# Fitting a minibinder to the tryptophan face of RsfS

A tryptophan on a strand of the target gave this site its character, together with two neighboring tyrosines on a helix. The target was the ribosomal silencing factor RsfS from Anaplasma marginale, and its partner was a 90-residue minibinder.

Here was the target: MFGGFSVPGYTELKDSVVAVLDEHSASDIVVLDVAGRCQLTEHMIIASGNSSTHVKSLVEHIKKKVSKSGKVLVEGLRDGNWVVISMEGVIVHIFRPEVRSYYRLEELWSHSSRESAQCAGA

And here was the starting binder: GEIERVRRVLREAVEEVRRRSGIRIEAEVKPPPDASESPDRLYLLKLRAPSGGAAEIIFRRGRPFLAGFARPEEREAAEEIARRVRRRLQ

Predicted complex (target, then binder):
């Protein structure tokens, strides 16, 4: 058992968050597998809510869904413009659309498969 | 203001790391679009390494998030920049 330890629950956790986002009408949901390229997480999820109220609602539904999966940290909730939800193995970014366009966070990460292949495939 | 201070601190960190390591990391600050003074506001620092690797650091009062570097020494340079910025902005 201990000689073959793995953490299979992170994929299930990621899938649960995506399902909540989809169920509650988040838009432009992007899922990035960043394991091996990022020390903070294995999965990064980026999505949009159409208003600050909608963003905050998405956060609350995610928190409720994942409450038994461990510690959850939330940052940026007050303004509802860009909220980061951090949990073990999964980081979620929820933006209003105009704030998402301003930061262009996923632009770097959407190219990460090419960077990962170069590093890993050497 | 605060944005000017963040930019100055970042520039100084980049220069010091370049002096020590010879690695020049290009960096910029994307400030909050509404100039929020909220205690939980998020900054975005954008870093680009000489070998073509790039990263974005989500800087929440000194909480760096690093990814995307192809070379260990360039990642180490970016991590040191983030540590220096975090220390001065706390």
């Amino acid at each position: 058992m201990f000689g073959g330890f793995s953490v299979p629950g992170y994929t299930e956790l990621k899938d649960s968050v995506v399902a909540v986002l989809d169920e509650h009408s988040a838009s432009d949901i992007v899922v990035l597998d960043v394991a091996g390229r990022c020390q903070l997480t294995e999965h990064m999820i980026i999505a949009s809510g159409n208003s600050s109220t909608h963003v905050k609602s998405l956060v609350e539904h995610i928190k409720k869904k994942v409450s038994k999966s461990g510690k959850v940290l939330v940052e940026g909730l007050r303004d509802g413009n860009w909220v980061v939800i951090s949990m073990e193995g999964v980081i979620v970014h929820i933006f209003r659309p105009e704030v998402r366009s301003y930061y262009r966070l996923e632009e770097l990460w959407s190219h990460s498969s090419r960077e990962s292949a170069q590093c890993a495939g050497a | 203001g605060e944005i000017e201070r963040v930019r100055r601190v970042l520039r100084e960190a980049v220069e010091e790391v370049r002096r020590r390591s010879g690695i020049r990391i290009e960096a910029e600050v994307k400030p909050p679009p509404d100039a929020s003074e909220s205690p939980d506001r998020l900054y975005l620092l954008k870093l680009r390494a000489p070998s073509g690797g790039a990263a974005e650091i989500i800087f929440r009062r000194g909480r760096p998030f690093l990814a995307g570097f192809a070379r260990p020494e360039e990642r180490e340079a970016a991590e040191e920049i983030a540590r220096r910025v975090r220390r001065r902005l706390q």

Every structure and every effect on binding that follows was computed rather than measured.

At the outset, binder L42, L44 and I58 gathered around that tryptophan, target W82. Binder K30, P31 and P33 met target Y102 and Y103, while binder F65 lay against target C38, L40, M44, I91 and W109. A script made each variant from the working design, meaning the best one so far.

## Y43→F and F69→R

We began with Y43→F and F69→R. Predicted affinity worsened. Binder position 43 only grazed target W82 with either ring, and position 69 had no consistent partner before or after. The binder shifted, but these contacts did not explain the loss.

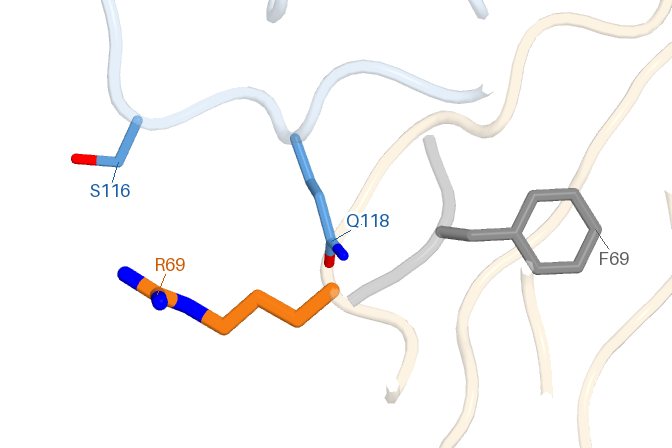
F69→R near target S116 and Q118, with the old binder overlaid on the new pose, the old side chain gray, the new one orange and target residues blue. The close-ups each come from a single predicted structure, whose polar contacts are dashed; the text counts only contacts that most of the models share.

## F65→I and A70→M

With F65→I and A70→M, the modelled association seemed to deteriorate. In a shifted pose, binder I65 met target E75 instead of the hydrophobic patch the ring had covered, while position 70 stayed peripheral. Leaving that patch may have mattered, though neither swap was tested alone.

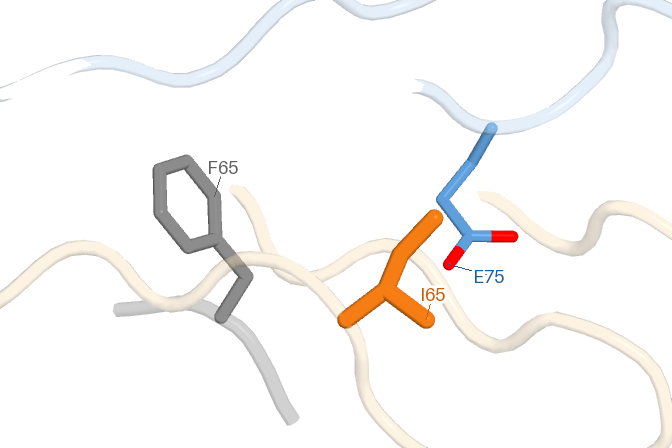
F65→I beside target E75, with the old binder overlaid on the new pose.

## A55→I

Set against the working design, A55→I was far inferior in predicted binding. Binder A55, on the third strand, had made no regular target contact, yet the variant could not be placed reliably. Perhaps the branched side chain disturbed the binder's own packing.

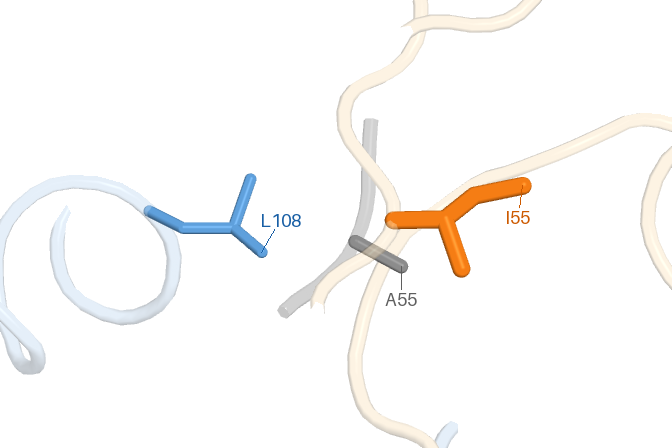
A55→I near target L108, with the variant overlaid on the earlier pose.

## D40→L and L44→R

Next came D40→L and L44→R. Predicted affinity fell sharply. Binder D40 had hydrogen-bonded to the backbone of target L77, and binder L44 had nestled among target W82, Y103 and L105. No dependable pose emerged. Losing that bond, or pushing a charge among hydrophobic residues, could have been responsible.

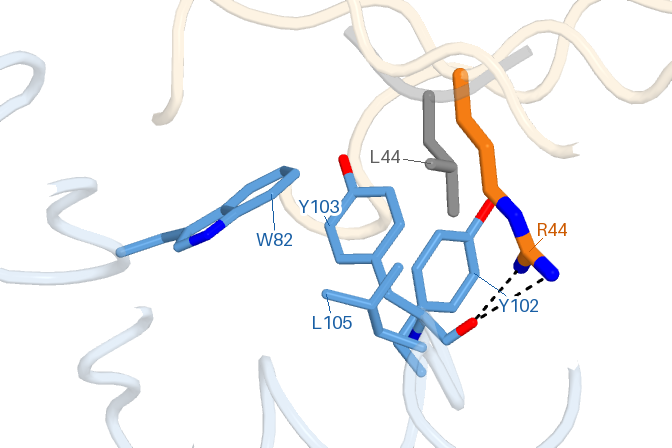
L44→R among target W82, Y102, Y103 and L105.

## L66→Q and E79→N

With L66→Q and E79→N, the computed association appeared to weaken. Both binder positions, on the fourth strand and second helix respectively, were marginal to the interface. The pose moved and binder F65 parted from target W109, suggesting an indirect cost.

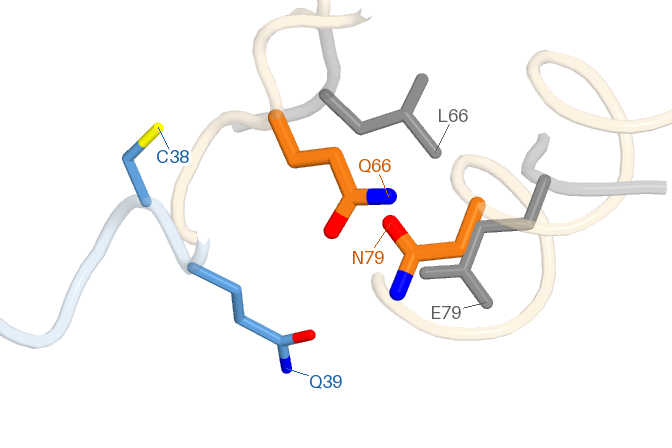
L66→Q and E79→N near target C38 and Q39.

## K30→I and I58→L

Beside the working design, the variant with K30→I and I58→L was about equal in predicted binding. Binder I30 still rested on both target tyrosines, and binder L58 kept target W82 while adding V84. These strand positions apparently accepted other hydrocarbon shapes, but the swaps were not kept.

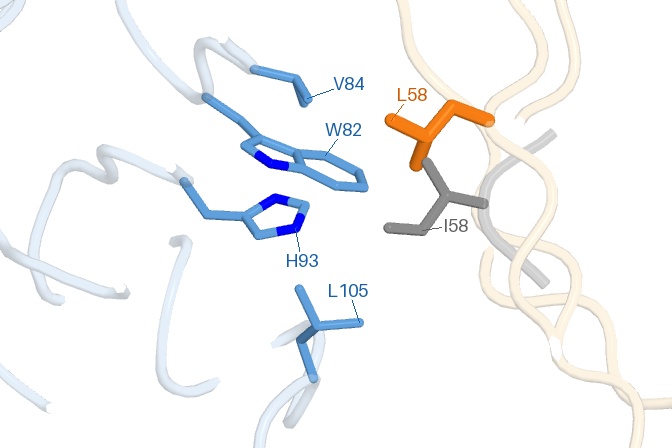
I58→L with target W82, V84, H93 and L105.

## S38→M

Then came S38→M. Predicted affinity declined. Either side chain on this binder loop only brushed the target, but nearby binder S36 lost its hydrogen bond to target D79. The previous variant had shed that bond harmlessly, perhaps because binder S38 took it over, which methionine's side chain could not do.

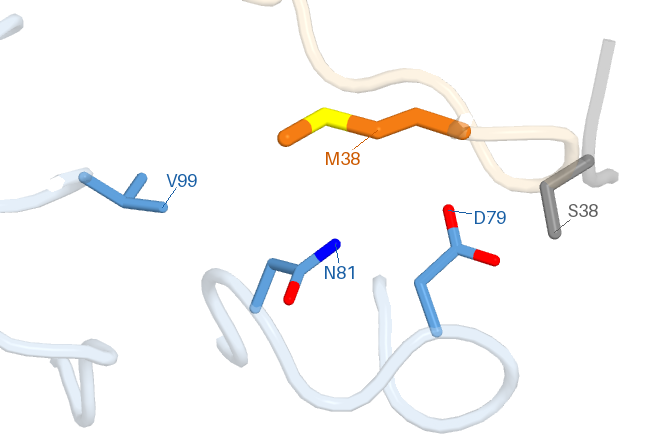
S38→M near target D79, N81 and V99, with the old binder overlaid on the new pose.

## D40→K and L66→K

With D40→K and L66→K, the modelled association deteriorated severely, leaving no trustworthy pose. One swap reversed a binder charge beside target G76 and L77, and the other put lysine where leucine had skimmed target R37. Added positive charge may have been unwelcome near these arginine-bearing loops.

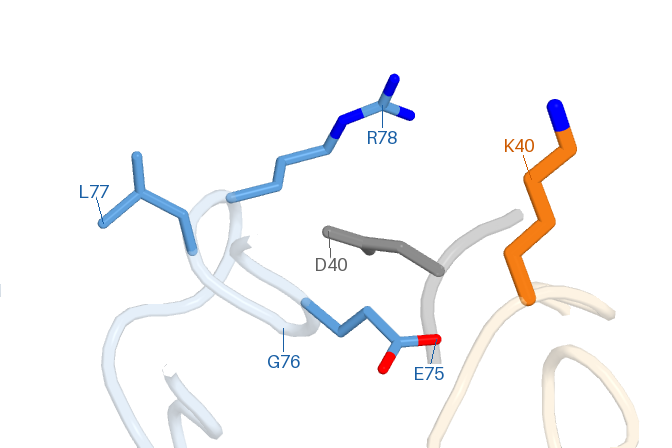
D40→K beside target E75, G76, L77 and R78, with the variant overlaid on the earlier pose.

## L66→A

The L66→A variant was essentially indistinguishable from the working design in predicted binding. Binder position 66 stayed at the margin, now near target L40, as the pose shifted and traded contacts elsewhere. Leucine's bulk seemed dispensable, though the swap was not carried forward.

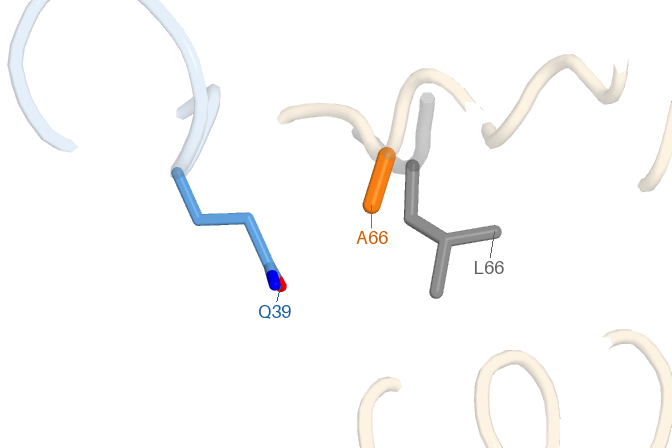
L66→A near target Q39.

## P39→A

We turned to P39→A. Predicted affinity held. Binder P39 had leaned on target R78, whereas alanine found no lasting partner. That loop contact was perhaps minor, or offset by a new bond from binder K46 to the backbone of target Y103. The working design kept its proline.

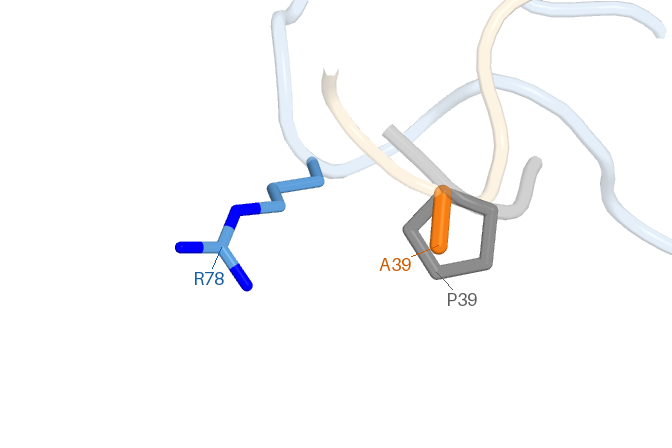
P39→A beside target R78.

## R41→G

With R41→G, the computed association seemed to weaken. Neither residue engaged the target steadily, but binder S36 and D40 lost their hydrogen bonds to target D79 and L77. Glycine's flexibility may have loosened the surrounding binder loop.

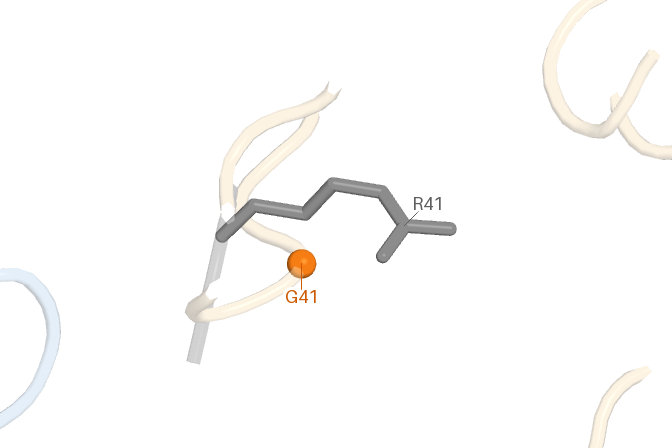
R41→G, with no target residue close enough to draw.

## P31→L

Compared with the working design, P31→L was inferior in predicted binding. Its backbone bonds to target Y102 and Y103 survived, but the pose changed and binder P33 slipped off target Y103. Proline's rigidity may have helped position this loop.

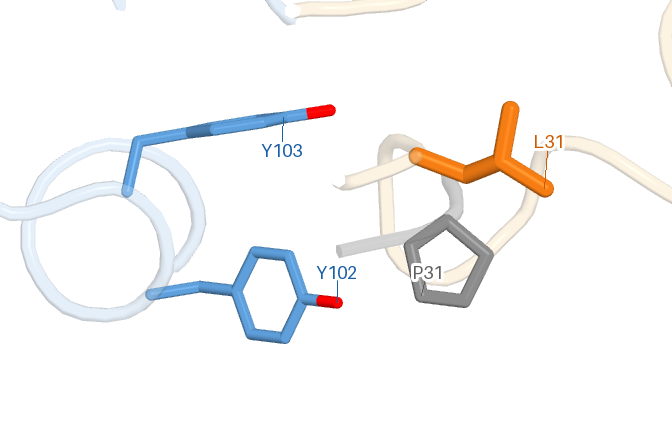
P31→L beside target Y102 and Y103.

## E56→Q

Next was E56→Q. Predicted affinity improved. On the third strand, binder E56 had simply rested against target L108. Glutamine kept that contact, added target L105 and hydrogen-bonded to its backbone. A neutral amide, able to donate a hydrogen bond, plausibly suited this leucine-rich spot better than a carboxylate. This became the working design.

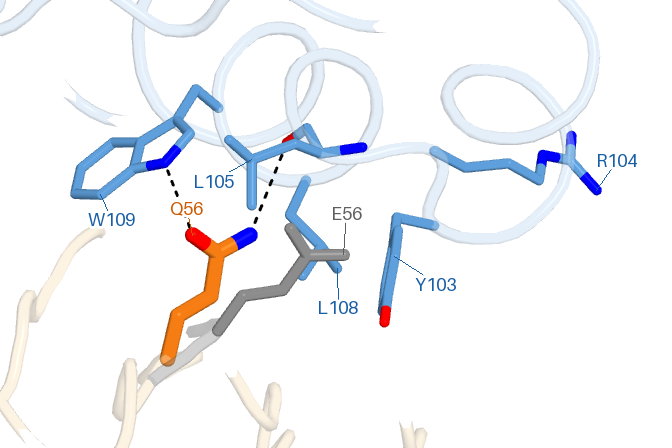
E56→Q with target Y103, R104, L105, L108 and W109.

## Q56→E and R63→E

With Q56→E and R63→E, the modelled association deteriorated greatly. Binder E56 now only skimmed target L105 and L108, while position 63 stayed against target L40 in a shifted pose. Undoing the glutamine probably explained part of the drop, and reversing the charge at 63 may have added to it.

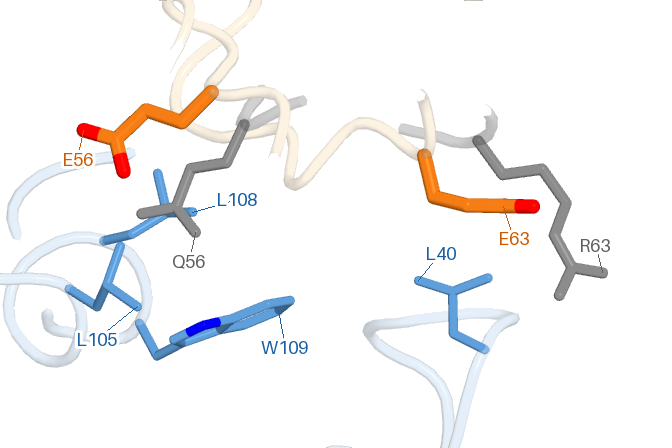
Q56→E and R63→E with target L40, L105, L108 and W109.

## L42→P and F65→L

Set against the working design, the variant with L42→P and F65→L was far superior in predicted binding. Binder L42 had touched target E75, G76, W82 and V84. Proline kept only W82 but gained a backbone hydrogen bond to target Y103. Binder L65 made just glancing contacts where phenylalanine had packed broadly.

The binder resettled, bringing its S38 and D40 against target D79, while its Q56 gave up the bond to target L105. A stiffer loop and a smaller residue on the fourth strand may together have allowed a better overall fit. Neither swap was isolated, and both were carried forward.

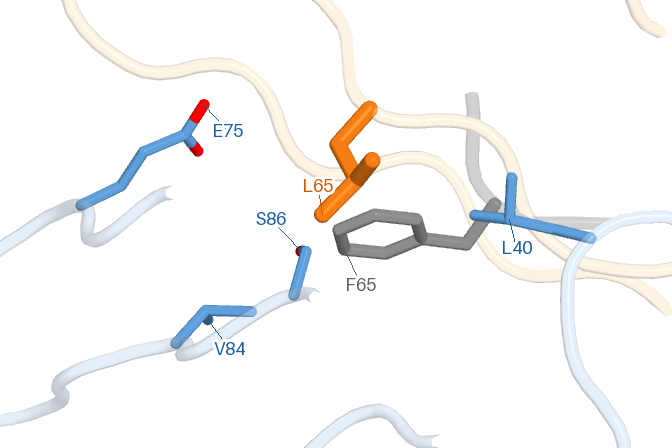
F65→L near target L40, E75, V84 and S86, with the old binder overlaid on the new pose.

## P42→F

Then came P42→F. Predicted affinity dropped steeply. Binder F42 kept proline's partners and added target E75 and G76, but the pose moved, separating binder L44 from target W82 and binder K46 from target L108. Greater bulk or lost rigidity may have pulled those neighbors out of place.

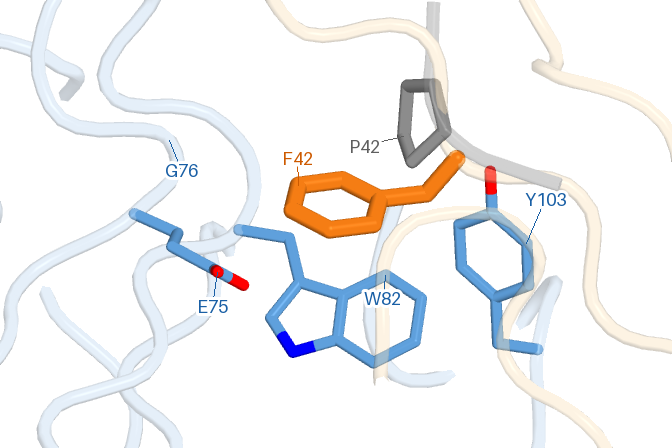
P42→F with target E75, G76, W82 and Y103.

## E56→Q, L42→P and F65→L together

The best design overall carried these three swaps and was predicted to bind far better than the start, with a confidently modelled interface.

Its sequence was: GEIERVRRVLREAVEEVRRRSGIRIEAEVKPPPDASESPDRPYLLKLRAPSGGAAQIIFRRGRPLLAGFARPEEREAAEEIARRVRRRLQ

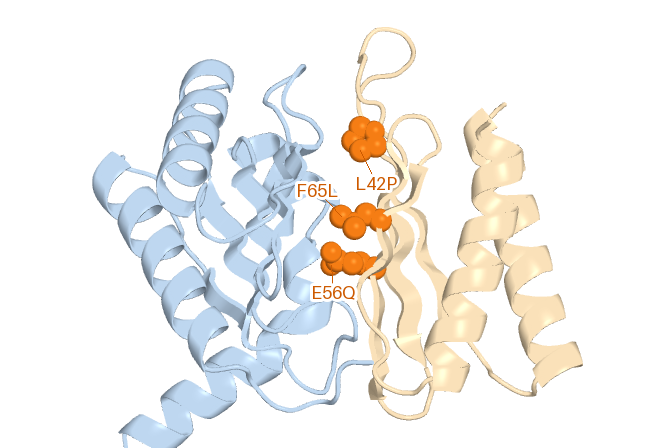
The whole final complex, with the target pale blue, the binder pale orange and side chains that differ from the start as orange spheres.

So what did this target want? The predictions favored aliphatic side chains at binder 44 and 58 against target W82, with proline rather than phenylalanine at 42. They favored prolines at binder 31 and 33 beside target Y102 and Y103, though only 31 was varied, and accepted lysine or isoleucine at 30.

At binder 56 they preferred neutral glutamine, which finally hydrogen-bonded to target W109. Binder K46 bonded to the backbone of target Y103 and R104, and the small polar binder residues S38 and D40 engaged target D79. Leucine at binder 65 was favored alongside P42, the only setting in which it was tried.

The predictions argued against bulk at binder 38 and 55 and glycine at 41. From paired swaps only, they also cautioned against positive charge at binder 40, 44 or 66 and negative charge at 63. Above all, they favored a binder well seated across the target's aromatic residues over extra contacts from any single side chain.